The target is a hemerythrin-like domain-containing protein from Leptospira.

Target sequence: MNIEFYKIQYAEIQKLLNDIEKRLLGEISEDMDELLHELASFSARLKLHLNLEENWIYPEIKNLQLENNLSLAEGFKSRTVDLKNSFKNYYFNWLLPSSILRNESQFREETEKLIFNLRNRIRKEESEVYVLF

Starting nanobody, numbered sequentially along the chain: QWQLVESGGGLVQAGGSLRLSCTASGFPVSLHTTGWYRQTAGNEREWVAFIDEDGDILYADSVKGRFTISRDNAKNTVYLQMNSLKPEDTAVYYCAAIVLQRRDRLPFDIYWGQGTPVTVSS

This is the structural model for those sequences.
């Protein structure tokens, strides 16, 4: 398994988060189509990455010769499921452009919180799980 | 041609139940995120429940525990079982399917049914 492939995917997701974060500093209504494209690209890449982690990293954790490998695997799976669900909730809340335009302050706040939490998740997974490969 | 046809709406008393059906033609519901929005007069549509291509389900907080979404792939149909209905659930309910589009445009489109009205009386 090539863990560097997964690190590169997170680096690509980080670039999209930076673009979205920059967009939040400006007028959301001015470049709505670009914001929607950035959110959709981010959603697609995050979904793909999490599916690959579940299908390929999770089984490999169970195969590690570690005392706590099964506990690590279940923790990893639980966090992956939790992230999938919280992101789907976010995505459906903001899917319609009218929802964003009518609720810009709430959208900014929830998006900033999502970005912050995801960056913390990336750091945790790379420092605790990815280092094992 | 892709179509979504809803049925099962109507008038029901608070505390009652209704089951909505949404039958798709032209595309399989198993390959797309499909579910329900609802709309009250003067307001934007709000999402209610969705089931995705992997079978994963999500509910809006306002309906969680009372509504159940399910899918029958053989009938190409998505259902919304609505229990413990409240007057606040009064709305036109729309079936929706999220369909990926080509790049250089929005990455998805939303196909809508015509809607089925639900009225919950106190």
């Amino acid at each position: 398994m090539n863990i560097e492939f997964y690190k590169i995917q997170y680096a690509e997701i980080q670039k999209l988060l930076n673009d979205i974060e920059k967009r939040l500093l400006g007028e959301i209504s001015e470049d709505m189509d670009e914001l929607l494209h950035e959110l959709a690209s981010f959603s697609a890449r995050l979904k793909l990455h999490l599916n690959l982690e579940e299908n390929w990293i999770y089984p490999e954790i169970k195969n590690l010769q570690l005392e706590n490998n099964l506990s690590l695997a279940e923790g990893f799976k639980s966090r992956t499921v939790d992230l999938k669900n919280s992101f789907k909730n976010y995505y459906f809340n903001w899917l319609l452009p009218s929802s964003i335009l009518r609720n810009e302050s709430q959208f900014r706040e929830e998006t900033e919180k999502l970005i912050f939490n995801l960056r913390n998740r990336i750091r945790k997974e790379e420092s605790e799980v990815y280092v094992l490969f | 041609q892709w179509q979504l046809v809803e049925s099962g709406g109507g008038l029901v008393q608070a505390g009652g139940s209704l089951r909505l059906s949404c039958t798709a033609s032209g595309f399989p519901v198993s390959l797309h995120t499909t579910g329900w929005y609802r709309q009250t007069a003067g307001n934007e549509r709000e999402w209610v429940a969705f089931i995705d291509e992997d079978g994963d389900i999500l509910y809006a907080d306002s309906v969680k525990g009372r509504f159940t979404i399910s899918r029958d792939n053989a009938k190409n149909t998505v259902y919304l079982q609505m229990n413990s209905l409240k007057p606040e659930d009064t709305a036109v309910y729309y079936c929706a399917a999220i369909v990926l589009q080509r790049r250089d445009r929005l990455p998805f489109d939303i196909y809508w049914g015509q809607g089925t009205p639900v009225t919950v009386s106190s």

All structures and effects described here are model predictions, and none has been checked by experiment.

The first mutant, Ile110Gln in CDR3, is predicted to destabilize the complex. Ile110 rests against the target's Leu95, whereas the glutamine cannot be placed with confidence. A polar amide is probably a poor partner for a leucine side chain, and the starting design remains the parent.

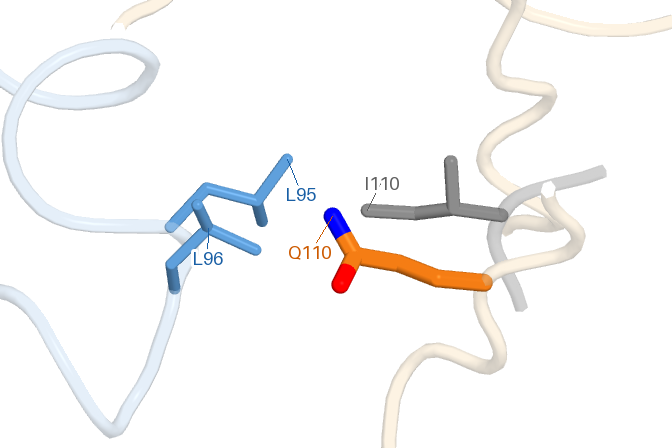
Ile110Gln, with the old side chain in gray, the new one in orange, and target residues Leu95 and Leu96 in blue. Only one of the repeated predictions is pictured each time, with dashes for its possible hydrogen bonds; the text goes by what most predictions agree on, which may be fewer bonds.

Leu58Tyr, in CDR2, is predicted to stabilize the complex. The leucine touches Lys88, Asn89 and Phe92 on a target helix; the tyrosine keeps Lys88 and Phe92 and gives up Asn89. Elsewhere, binder Glu44 gains a hydrogen bond to target Asn103, and binder Asp54 a salt bridge to target Lys47. The benefit may come from these polar contacts, or from a flat ring fitting better against the lysine's aliphatic stem and the phenylalanine. This mutant becomes the parent.

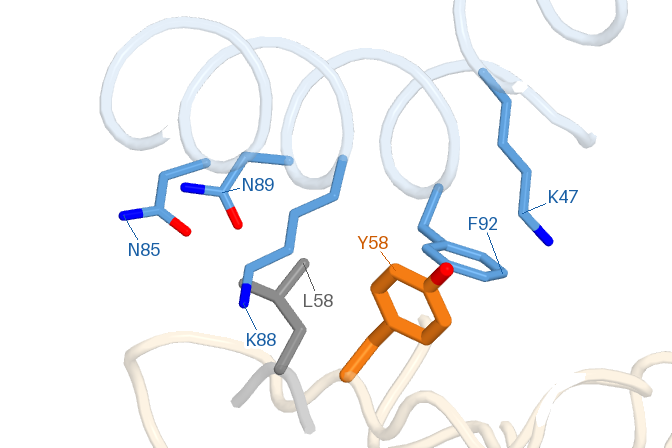
Leu58Tyr, with target residues Lys47, Asn85, Lys88, Asn89 and Phe92.

For Tyr58Phe, the predicted effect is neutral. Phenylalanine lies against the target's Lys88 and Phe92 just as tyrosine does, which suggests that the advantage over leucine comes from the aromatic ring and owes little to the hydroxyl. The parent keeps Tyr58.

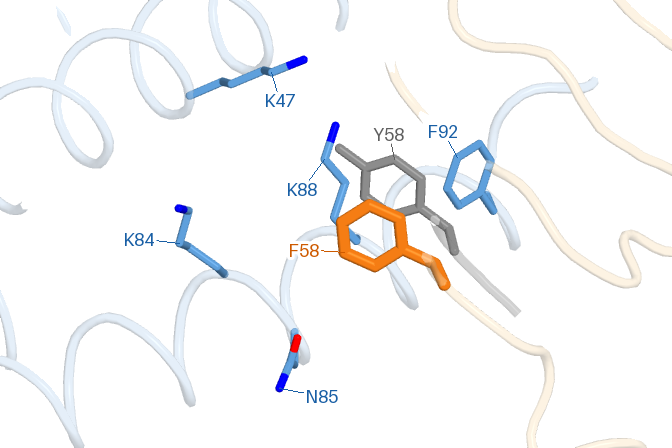
Tyr58Phe, with target residues Lys47, Lys84, Asn85, Lys88 and Phe92.

Phe108Tyr, in CDR3, has a positive predicted effect. The ring stays in contact with target Leu95, and the added hydroxyl forms a hydrogen bond to the backbone of that same residue. Adding a polar bond without sacrificing the packing is a plausible source of the gain, and Tyr108 is carried forward.

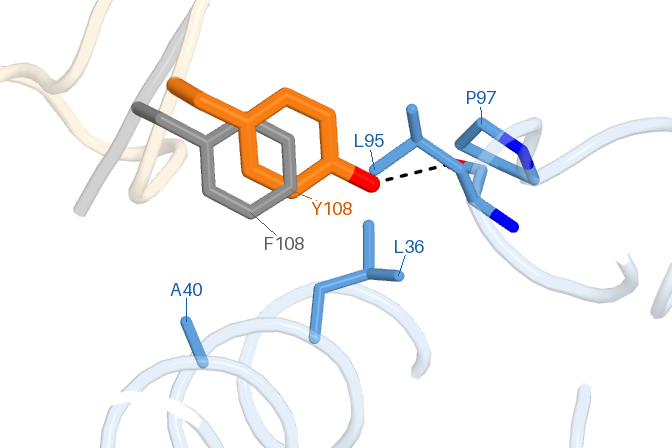
Phe108Tyr beside the target's Leu36, Ala40, Leu95 and Pro97.

Asp104Leu, also in CDR3, is predicted to leave stability about where it is. The aspartate only grazes target His37, and the leucine finds no lasting partner. Neither side chain seems to offer the interface much, whether charged or hydrophobic, so the parent is unchanged.

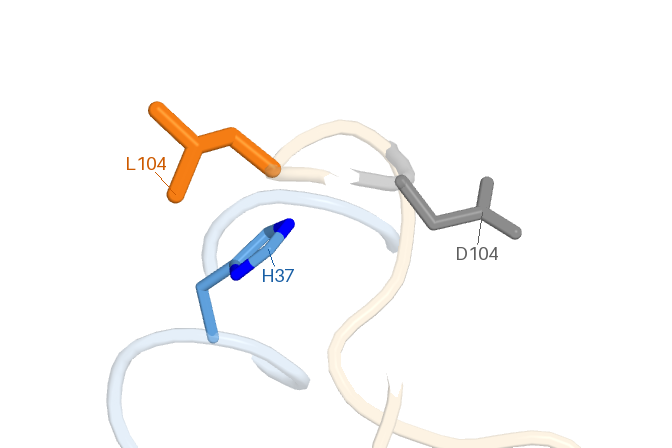
Asp104Leu near the target's His37.

At the same position, Asp104Gly is predicted to stabilize the complex. Glycine has the same marginal contact with target His37 as aspartate, but its neighbor in the binder, Arg105, now packs against target Asp33. Having no side chain, glycine allows backbone angles that other residues disfavor, and this may let the loop settle against the target helix. Gly104 joins the parent.

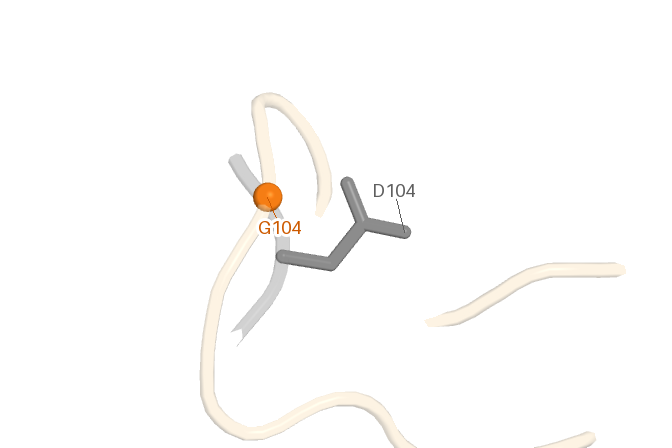
Asp104Gly, with no target residue close enough to be drawn.

The predicted effect of Tyr108Leu is strongly negative. Leucine still reaches target Leu95 but cannot make the hydrogen bond to its backbone. The damage also spreads along CDR3: Arg105 loses both its packing and its salt bridge with target Asp33, and Pro107 comes away from target Ala40. A ring at position 108 therefore appears to brace the surrounding loop in a way that a branched aliphatic side chain does not. The substitution is dropped.

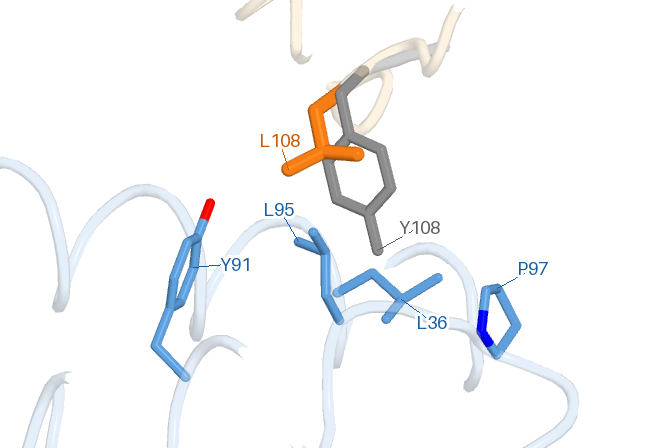
Tyr108Leu, with target residues Leu36, Tyr91, Leu95 and Pro97.

Pro28Thr, in CDR1, makes essentially no difference to predicted stability. Neither residue is in sustained contact with the target, and the backbone constraint imposed by proline apparently matters little here. The parent retains Pro28.

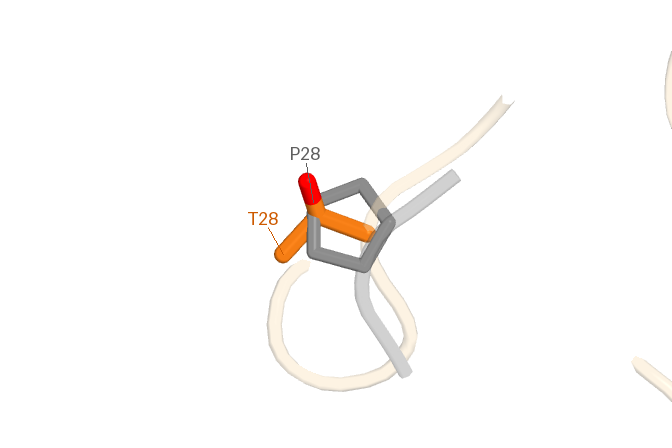
Pro28Thr, with no target residue near enough to show.

Arg105Lys, in CDR3, is predicted to be neutral. Lysine preserves the packing against target Asp33 and the hydrogen bond from the binder's backbone to target His37. The salt bridge to Asp33 disappears, as does a hydrogen bond between binder Glu44 and target Ser99. Packing and main-chain placement may thus count for more at position 105 than the ion pair does. Arg105 stays.

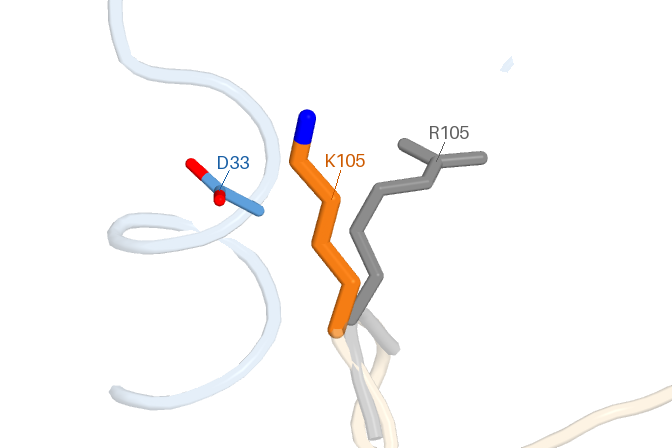
Arg105Lys next to the target's Asp33.

Tyr58Phe comes up again, now in a parent carrying Tyr108 and Gly104, and is predicted neither to stabilize nor to destabilize the complex. Either ring contacts the target's Lys88 and Phe92, so the hydroxyl looks dispensable in this background too. Tyrosine is retained.

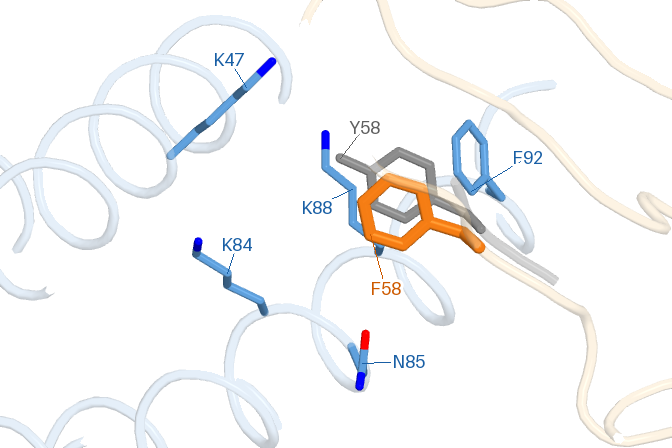
Tyr58Phe among the target's Lys47, Lys84, Asn85, Lys88 and Phe92.

With Pro107Tyr, in CDR3, the predicted effect is negligible. Proline sits against Leu36, His37 and Ala40 of the target, and tyrosine keeps Leu36 and His37. Binder Arg105 changes partners, giving up its contacts with target Asp33 and its backbone hydrogen bond to His37 for a salt bridge to target Glu34 and packing against His37. Binder Glu53 also gains a salt bridge to target Lys47. The gains and losses seem to cancel, and the parent keeps its proline.

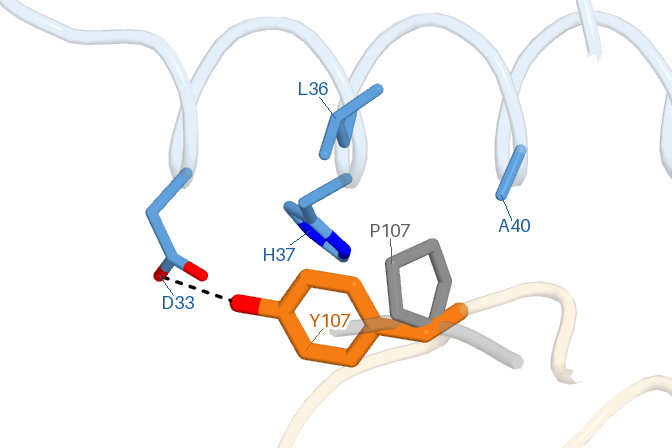
Pro107Tyr, with target residues Asp33, Leu36, His37 and Ala40.

Asp56Tyr, in CDR2, leaves predicted stability much the same. In this parent the aspartate only brushes target Lys47, and the tyrosine makes an equally faint contact with target Asn51. Binder Asp54 loses its salt bridge to Lys47 at no evident cost, which the contacts do not explain. Asp56 remains in place.

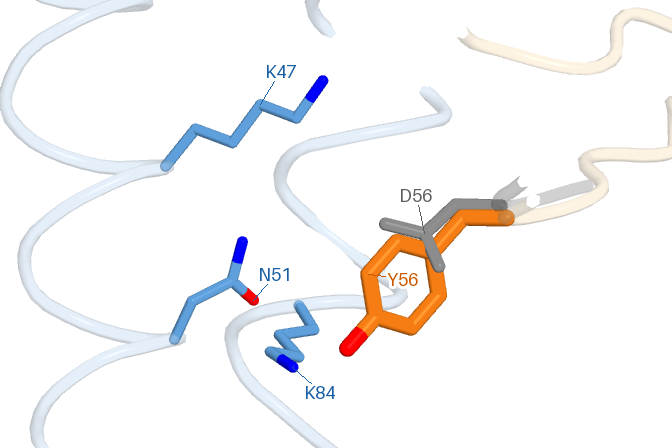
Asp56Tyr near the target's Lys47, Asn51 and Lys84.

The double mutant Phe50Val/Tyr108Phe is predicted to stabilize the complex. In CDR2, Val50 touches target Phe92 as the larger phenylalanine did. In CDR3, the restored Phe108 packs against target Leu95 without the backbone hydrogen bond. Other contacts go too: the hydrogen bond from binder Glu44 to target Ser99, and the packing of binder Tyr58 and Trp112 against target Phe92 and Leu96, respectively.

These losses do not account for an improvement. Valine might relieve crowding around Phe92, but it is never tested alone, so neither substitution can be given the credit. Both pass into the new parent.

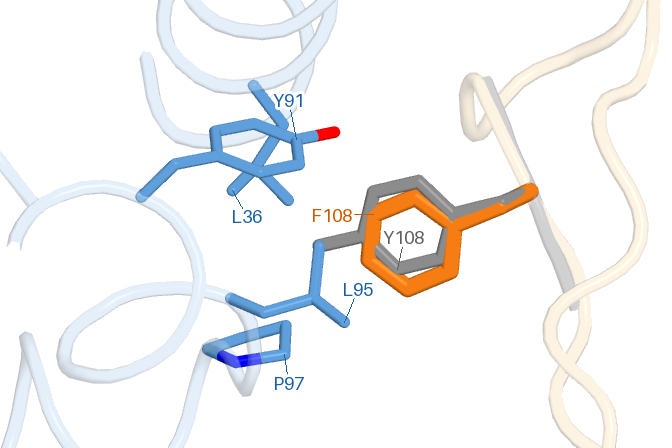
The Tyr108Phe substitution, with target residues Leu36, Tyr91, Leu95 and Pro97.

Gly104Leu has a negative predicted effect. Glycine's light touch on target His37 is lost, and binder Arg105 gives up its packing against target Asp33 and its backbone hydrogen bond to His37. The binder's framework picks up contacts, Glu44 with target Ser99, Trp47 with target Asn93 and Trp112 with target Leu96, but they evidently do not compensate. Leucine matches aspartate in the earlier background and falls short of glycine here, consistent with a loop that benefits from backbone freedom at this position. Gly104 is kept.

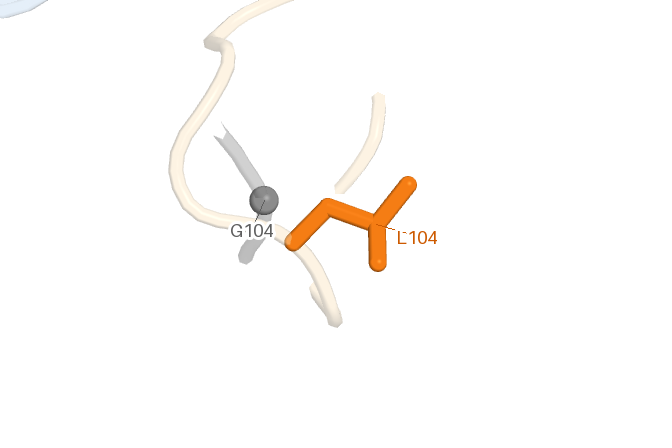
Gly104Leu, with no target residue within drawing range.

Asp56Phe is predicted to destabilize the complex. In the current parent, Asp56 forms a salt bridge with target Lys47; phenylalanine removes the charge and makes no steady contact of its own, although binder Tyr58 regains target Phe92. The contrast with the neutral Asp56Tyr probably reflects the background, since there the aspartate is hardly engaged and here it has an ion pair to lose. The parent is unchanged.

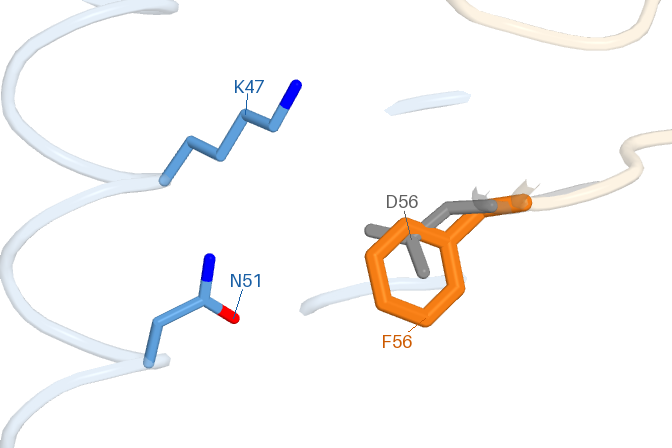
Asp56Phe beside the target's Lys47 and Asn51.

Ile110Thr is predicted to destabilize the complex severely. Isoleucine is only in glancing contact with the target's Leu95 and Leu96, and threonine keeps just the faint contact with Leu96. Binder Tyr58 and Trp112 even recover their packing against target Phe92 and Leu96, so the contacts leave the size of the penalty unexplained. Taken with Ile110Gln, the result suggests that this position needs a hydrophobic side chain, perhaps to support CDR3 beside the target's leucines. Ile110 stays.

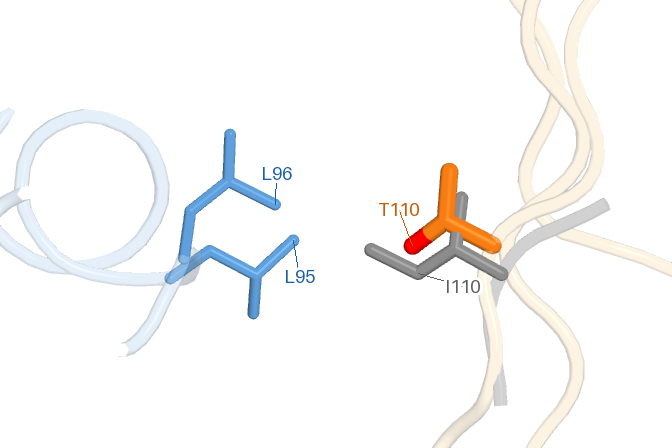
Ile110Thr, with target residues Leu95 and Leu96.

For Gly104Thr/Pro107Trp, the predicted effect is strongly negative. Tryptophan keeps proline's contacts with target Leu36 and Ala40 and reaches Leu39 and Tyr91, but leaves His37. Thr104 has no stable contact where glycine skimmed that histidine, and binder Arg105 loses its backbone hydrogen bond to it. The salt bridge from binder Asp56 to target Lys47 also breaks, while binder Trp47 and Tyr58 gain packing against target Asn93 and Phe92. The loop may be displaced by the bulky indole, the loss of glycine or both; this mutant cannot separate them, and it is not carried forward.

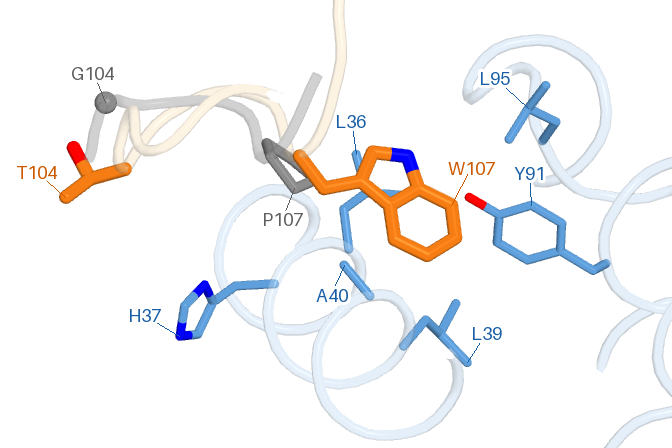
Gly104Thr/Pro107Trp, with target residues Leu36, His37, Leu39, Ala40, Tyr91 and Leu95.

The best design overall is the parent produced by Phe50Val/Tyr108Phe. Because position 108 returns to its original residue, it differs from the start by Phe50Val/Leu58Tyr/Asp104Gly. Its complex is predicted to be far more stable than the starting one, and the interface is modelled with confidence.

Final sequence: QWQLVESGGGLVQAGGSLRLSCTASGFPVSLHTTGWYRQTAGNEREWVAVIDEDGDIYYADSVKGRFTISRDNAKNTVYLQMNSLKPEDTAVYYCAAIVLQRRGRLPFDIYWGQGTPVTVSS

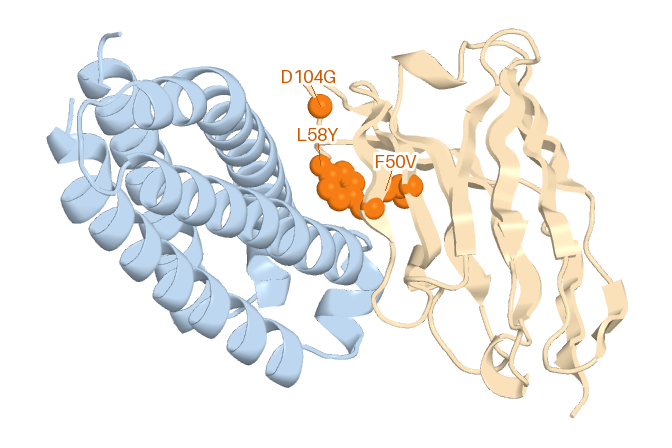
The whole final complex, with the target in pale blue, the binder in pale orange, and the side chains that differ from the start as orange spheres.

The predictions favor a binder that covers the target's hydrophobic patch at Phe92, Leu95 and Leu96. Binder Thr33, Trp47, Val50 and Ile98 gather around Phe92, Ile98 and Phe108 meet Leu95, and the framework's Tyr37 covers Leu96. Binder position 108 does best with an aromatic ring, with tyrosine ahead of phenylalanine when compared alone, and position 110 with the hydrophobic isoleucine. Position 58 prefers either tyrosine or phenylalanine to leucine against target Lys88, while valine is sufficient at position 50, at least alongside Phe108.

Around this patch, the modelled interface sets the binder's acidic Asp52, Asp54 and Asp56 against target Lys47, and binder Trp47 and Asp61 form hydrogen bonds to target Asn93 and Asn89. On the target helix bearing Asp33, Leu36, His37 and Ala40, the favored CDR3 has glycine at 104, arginine or lysine at 105, and proline or tyrosine at 107. The predictions argue against polar residues at 110, leucine at 108, replacing Gly104 with leucine, pairing Thr104 with Trp107, and removing the charge of Asp56 once it engages the target's Lys47.